Designing a minibinder against glutamate-1-semialdehyde 2,1-aminomutase

An arginine on a surface loop marked this site on glutamate-1-semialdehyde 2,1-aminomutase from an Actinomycetes bacterium. To one side lay a positively charged helix, and to the other, strands and loops bearing aromatic and aliphatic side chains. All structures and binding outcomes here were computational predictions, and none was measured in an experiment.

The target, possibly one domain of the enzyme: MAATVATLKLLKSEAPHQAIAKTGTALMEGLRELFTKHGITHEIVGYPAVFNVRFDLQGPTDYRSAMKANRAMYLDFAFDLLQRGVRILPRGTWFLSSAHTDNDIAKTLATVDEVLGLRAT

The 63-residue starting binder: STYMERVIEALREWAQGYFEKYLAAKEELENPEIEDPEYDEEDLQYFRGNVEDNYALVDFFES

Predicted starting complex, target first:
Amino acid sequence: MAATVATLKLLKSEAPHQAIAKTGTALMEGLRELFTKHGITHEIVGYPAVFNVRFDLQGPTDYRSAMKANRAMYLDFAFDLLQRGVRILPRGTWFLSSAHTDNDIAKTLATVDEVLGLRAT
Amino acid sequence: STYMERVIEALREWAQGYFEKYLAAKEELENPEIEDPEYDEEDLQYFRGNVEDNYALVDFFES
């Protein structure tokens, strides 16, 4: 009885978090790799379940103009993803649920790669 | 008490940071004696939007 209750409690509290930790970590690292591949200086901070992405390209002008350009570029990025079926929040926050699979992550990263590739052309 | 509590705490901390920036921007824009303000109305909306985004996620994770 006590061992069964402890086992059920562990499954309810730990297994969903472990799955999110793995998929969220893969997503964060994949995004870092893709932004770097496409020449986008960035910062990604937070936890695998919820993290924040910020573009941090240095402009040819002052800090304030560069900051506004980075925000506009991020909004365009979010819009291009949305047109291809990937919805993210417009100001940098990403979140995952336990329903996300490795295939969902791979598809998301492939779409990000495609969208970022449009910028080069 | 663990991973999800840290996630919620981070969201609250991020929202608080953006709220402080929102208040600073608002005070600066309301002061006619500041000739070269650090923030403009676009910044104000951006900070407000981040506060709203992060608290919406807190509500989602706590529900």

The binder's first helix lay against target His17, Tyr47 and Val50. Its loop and second helix faced target Arg64, Lys68, Arg71 and the loop arginine, Arg91, then ran on toward Phe95. Each design changed the incumbent, the best binder up to that point, and was compared with it.

Trp14 to Arg, in the binder's first helix, ranked about level and was not kept. Tryptophan had rested on target Gly46 and Phe51, whereas arginine only grazed target Val50 and Thr93. Binder Met4 also lost contact with target His17.

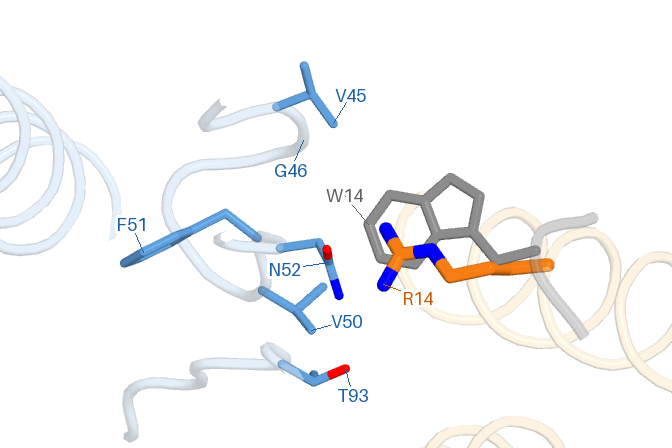
Trp14 to Arg near target Gly46, Val50, Phe51 and Thr93, with the old side chain gray, the new one orange and target residues blue. Each close-up shows one of several predicted models, with close polar atoms joined by dashes; only those that persist from model to model count as bonds in the text.

Arg6 to Lys, in the same helix, was predicted to be harmless but no improvement, so Arg6 stayed. Lysine kept the positive charge and lay against target Tyr47, which arginine had only brushed. Binder Trp14 also reached target Asn52.

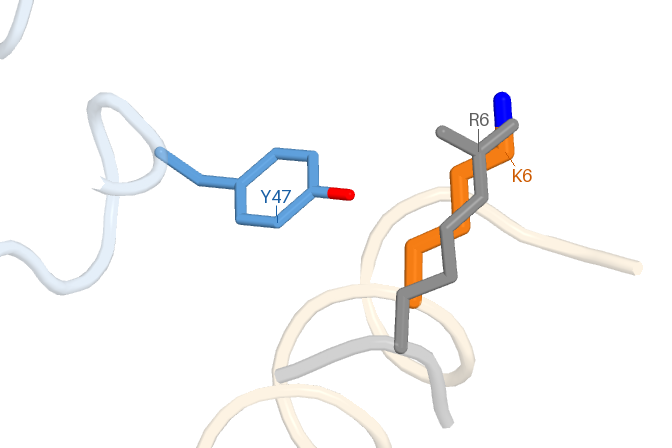
Arg6 to Lys beside target Tyr47.

Tyr46 to Asp, in the second helix, ranked worse and was dropped. The ring had lain against target Arg71 and Arg91, and without it the model could not place the binder reliably. An acid might seem suited to arginines, but their flat guanidinium groups also favor aromatic faces, which aspartate lacks.

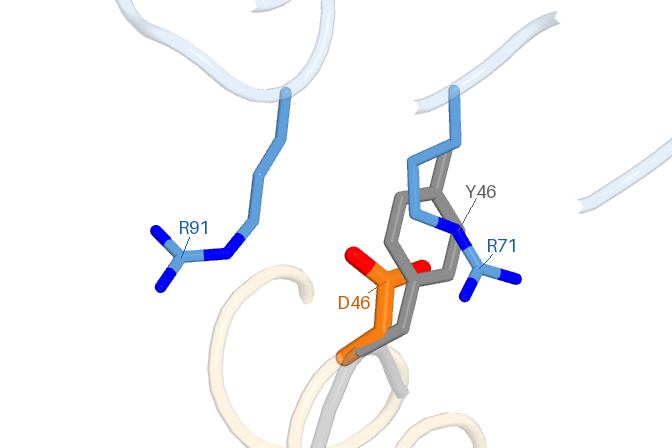
Tyr46 to Asp with target Arg71 and Arg91.

Asp43 to Arg, a turn earlier, was a predicted loss, and Asp43 remained. The aspartate had formed salt bridges with target Arg64 and Arg71. No dependable pose emerged for the variant, probably because it set a positive charge against those same arginines.

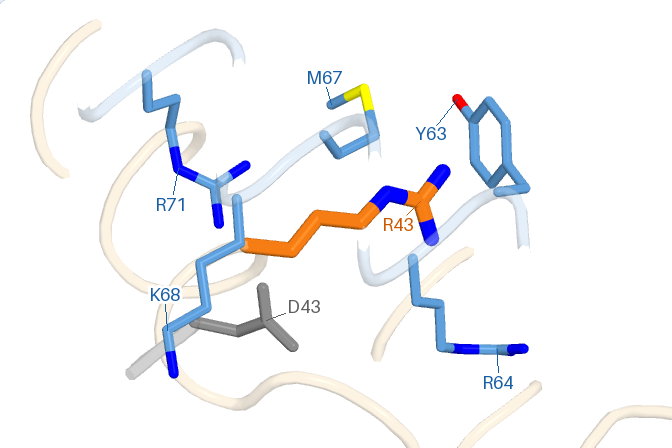
Asp43 to Arg near target Arg64, Lys68 and Arg71.

Asp40 to Lys, in the binder's loop, was expected to hurt and was discarded. Aspartate had paired with target Arg64 and Lys68, while the lysine design had no clear placement. Removing an acid from this basic patch was the likely cause, perhaps compounded by repulsion.

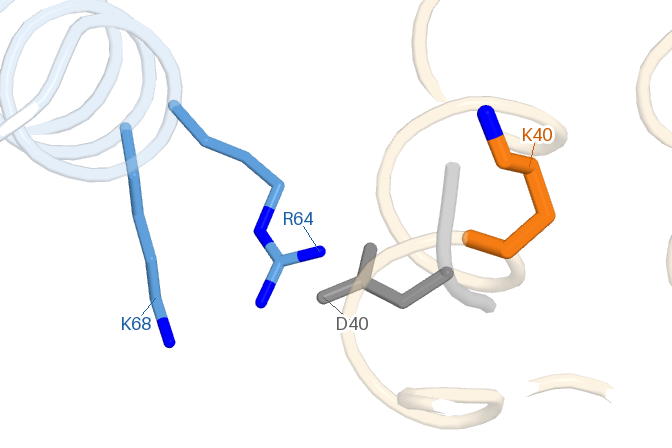
Asp40 to Lys with target Arg64 and Lys68.

Arg6 to Phe together with Phe61 to Lys made the binder less likely to bind, by the model, and neither was kept. Arg6 had only skimmed target Tyr47, and Phe61, late in the second helix, had skimmed target Ala49 and Phe95. The new pose was uncertain, and such light contacts did not reveal which change mattered.

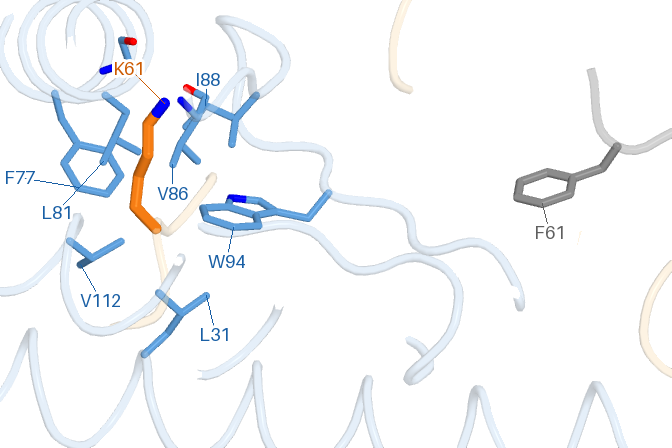
Phe61 to Lys, laid onto the incumbent's pose, with target residues including Phe77, Ile88 and Trp94.

Asp53 to Glu, in the second helix, ranked below the incumbent and was set aside. Aspartate had made a salt bridge with target Arg91. Glutamate kept the charge yet gave no reliable pose, suggesting that side-chain length mattered too.

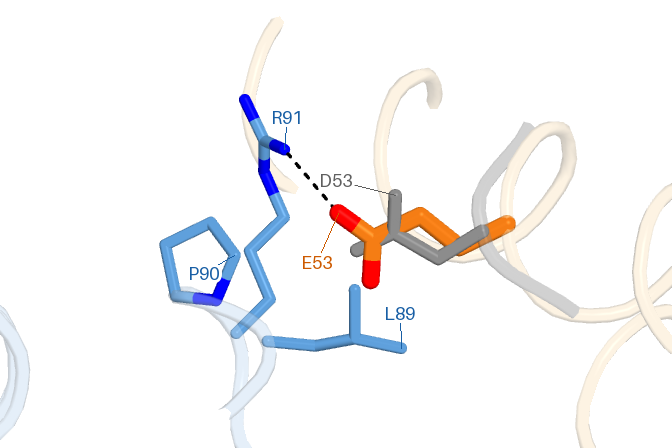
Asp53 to Glu beside target Leu89, Pro90 and Arg91.

Asn50 to Gln, in the second helix, was a predicted gain and became the incumbent. Asparagine had simply rested against target Arg91. Glutamine kept that contact and hydrogen-bonded to the arginine's backbone, which its extra methylene probably brought within reach. Elsewhere, binder Trp14 met target Asn52, and binder Tyr3 left target Tyr47.

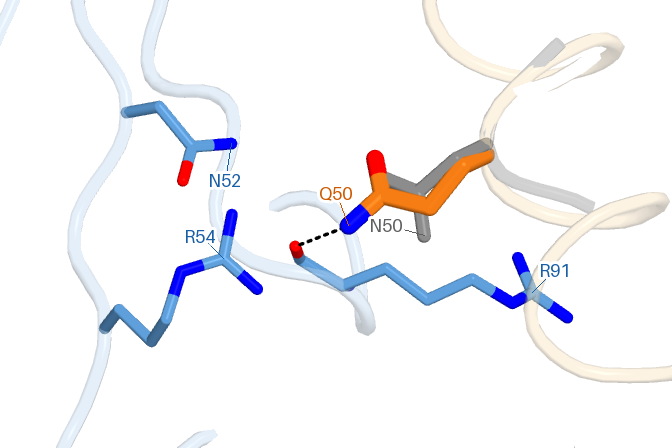
Asn50 to Gln near target Asn52, Arg54 and Arg91.

Val7 to Ile with Leu11 to Tyr ranked far worse, and both were dropped. The original first-helix residues had packed against target Val50. The larger pair yielded no trustworthy complex and may have crowded that surface, though neither change was tried alone.

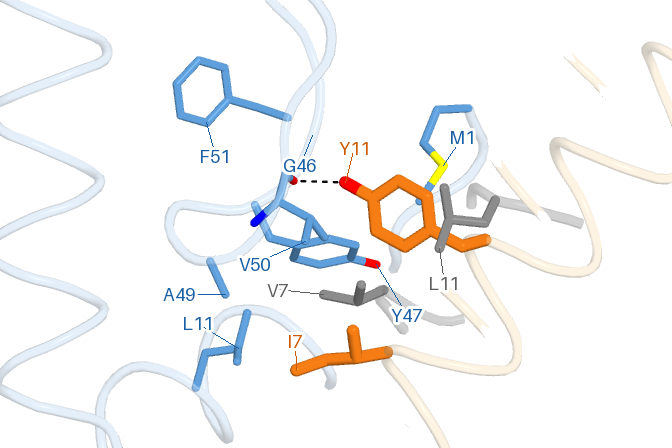
Val7 to Ile and Leu11 to Tyr near target Tyr47, Ala49, Val50 and Phe51.

Tyr46 to Gln was predicted to be very harmful, so the tyrosine stayed. With its contacts to target Arg71 and Arg91 given up, the binder again lacked a convincing pose. Neither an acid nor a neutral amide had substituted, pointing to a need for the broad ring.

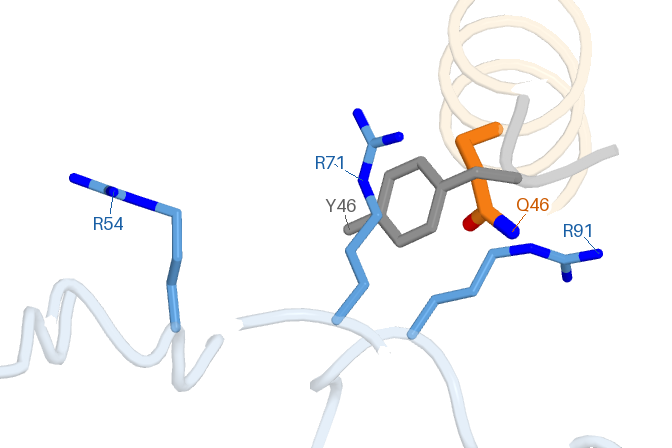
Tyr46 to Gln with target Arg54, Arg71 and Arg91.

Asp53 to Pro was a large predicted loss and went no further. It removed the partner of target Arg91, and the pose became unreliable. Proline, lacking a backbone NH, may also have disrupted the helix.

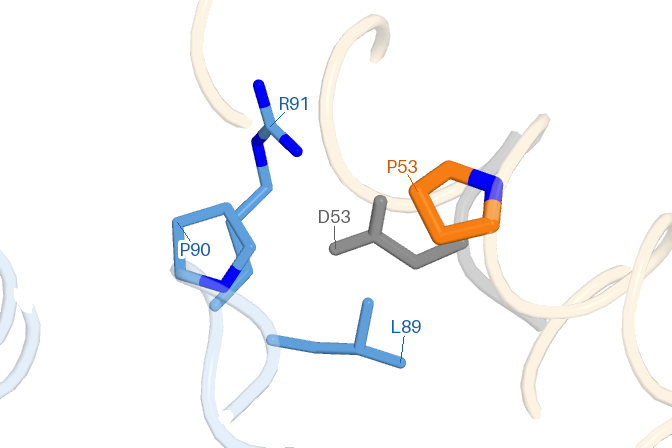
Asp53 to Pro, laid onto the incumbent's pose, by target Leu89, Pro90 and Arg91.

Phe47 to Met with Asp53 to Leu left the binder much less likely to bind, by the model, and was rejected. Phe47, in the second helix, had barely reached target Arg71, and leucine could not replace the salt bridge to target Arg91. The model found no firm placement. The result fitted the other changes at Asp53, although methionine may have contributed.

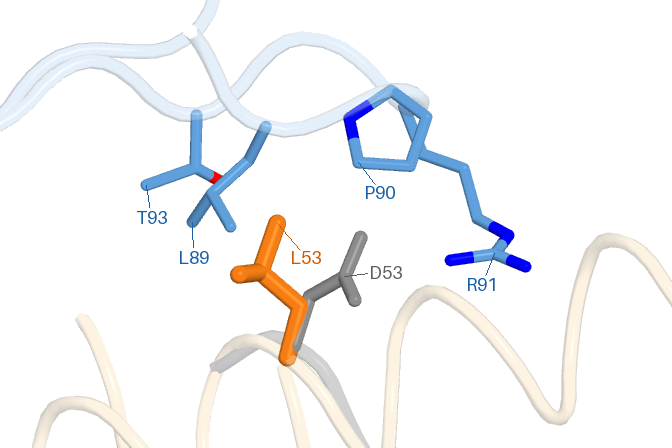
Asp53 to Leu, laid onto the incumbent's pose, near target Leu89, Arg91 and Thr93.

Leu57 to Val, in the second helix, was expected to help and was carried forward. Leucine had touched target Leu89, Thr93 and Phe95, while valine kept only Phe95. However, binder Asp53 now packed against target Leu89 and Arg91, and binder Glu42 against target Lys68. The smaller side chain may have let the helix settle closer.

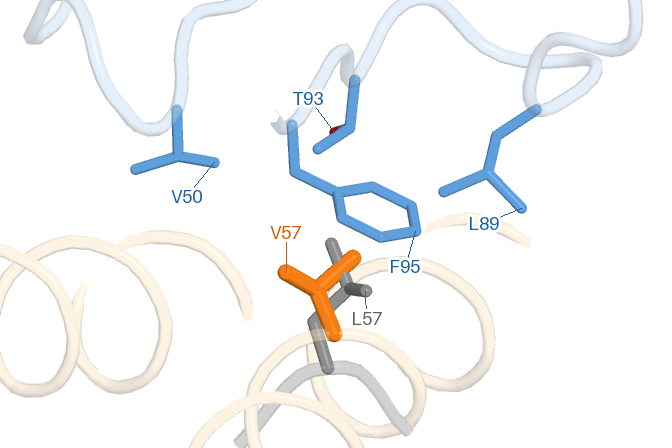
Leu57 to Val among target Val50, Leu89, Thr93 and Phe95.

Phe61 to Tyr left the ranking about unchanged, and the incumbent stood. The ring still lay on target Phe95, and tyrosine added hydrogen bonds to the backbone of target Ala49 and Leu96. Binder Asp40 lost its salt bridge to target Arg64, possibly offsetting them.

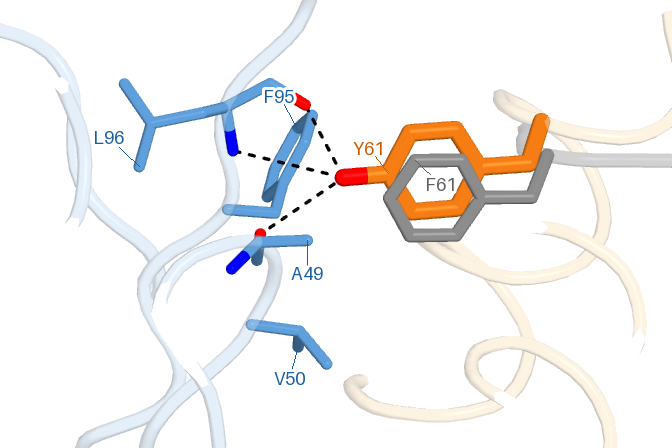
Phe61 to Tyr with target Ala49, Val50, Phe95 and Leu96.

Trp14 to Arg, now in a binder carrying Gln50 and Val57, ranked better and was adopted. Tryptophan had covered target Gly46, Val50, Phe51 and Asn52. Arginine lay against Asn52 and hydrogen-bonded to it, a bond absent from the earlier attempt, so its value seemed to depend on the surrounding design. Binder Ala10 and Glu42 stopped packing on target Tyr47 and Lys68, respectively, and binder Asn54 lost a hydrogen bond to target Thr93.

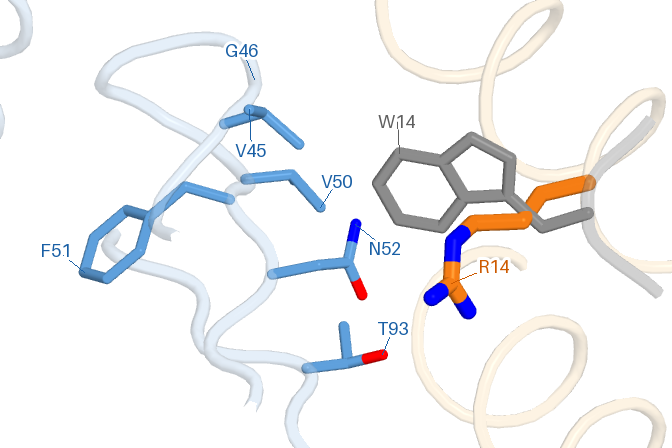
Trp14 to Arg near target Val50, Phe51, Asn52 and Thr93.

Glu38 to Asp, in the loop, made no appreciable predicted difference and was not retained. Both residues hydrogen-bonded to target Arg64 through their own backbone, which probably made side-chain length unimportant. Binder Ala10 regained contact with target Tyr47.

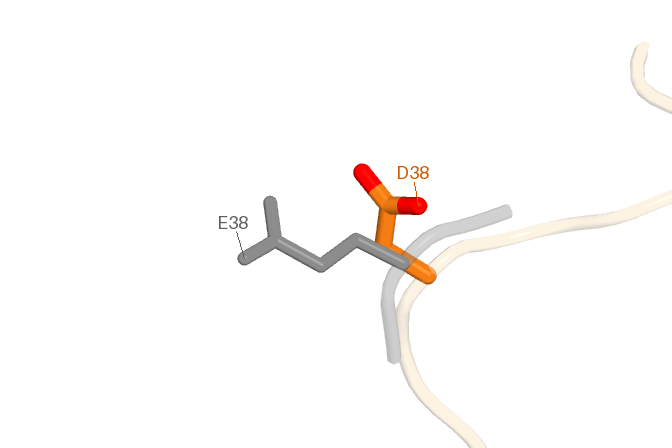
Glu38 to Asp, with no target residue close enough to be drawn.

Asp40 to Thr with Asp53 to Glu was expected to hurt badly, and both aspartates stayed. Asp40 had bridged target Arg64 and Lys68, while Asp53 had paired with target Arg91 and touched Leu89. No credible pose resulted. Glu53 had already ranked worse alone, so the share due to threonine was unclear.

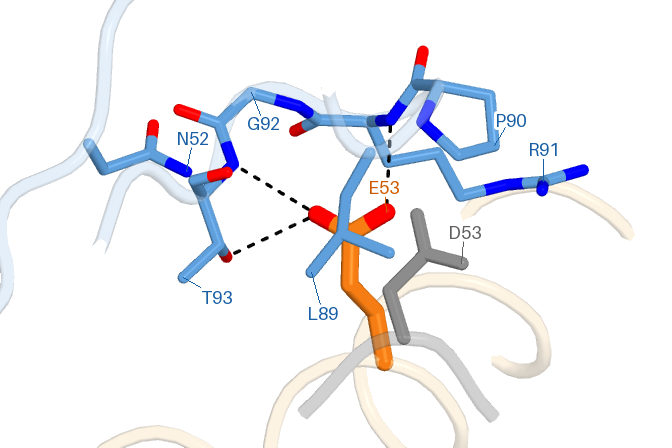
Asp53 to Glu near target Leu89, Pro90, Arg91 and Thr93.

Asn54 to Gln with Phe61 to Tyr, both in the second helix, was predicted to be helpful and replaced the incumbent. Asparagine had hardly reached target Thr93, but the longer glutamine hydrogen-bonded to it. Phenylalanine had lain on target Val50 and Phe95; tyrosine lay on Val50 and Leu96 and bonded to the backbone of target Ala49 and Leu96. Tyr61 alone had been neutral in an earlier incumbent and Gln54 was never tried alone, so the credit belonged to the pair.

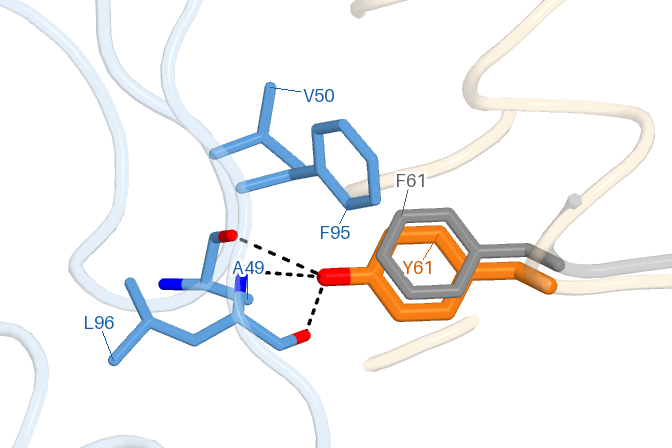
Phe61 to Tyr beside target Ala49, Val50, Phe95 and Leu96.

That design was the best overall. Carrying Arg14, Gln50, Gln54, Val57 and Tyr61, it ranked far better than the start and had a confidently modelled interface.

The final binder: STYMERVIEALRERAQGYFEKYLAAKEELENPEIEDPEYDEEDLQYFRGQVEDQYAVVDFYES

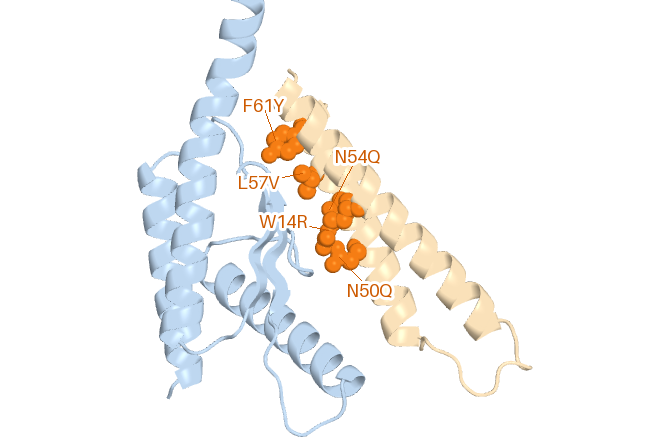
The final complex, with the target pale blue, the binder pale orange and side chains that differ from the start shown as orange spheres.

The predictions favored a binder that surrounded target Arg91 with an aromatic ring at position 46, a glutamine at 50 reaching its backbone, and a short acid at 53. They also favored acids at binder positions 40 and 43, facing target Arg64, Lys68 and Arg71. Toward the strands, the preferred binder had a compact valine at 57 against target Phe95, Arg14 bonding to target Asn52 once Gln50 and Val57 were present, and the pairing of Gln54 and Tyr61, which reached target Thr93 and exposed backbone. Binder Val7 and Leu11 supplied aliphatic cover for target Val50.

By the model, the things to avoid were positive charge at binder positions 40 or 43, a polar non-aromatic residue at 46, enlarging 7 and 11 together, and replacing Asp53, even with glutamate.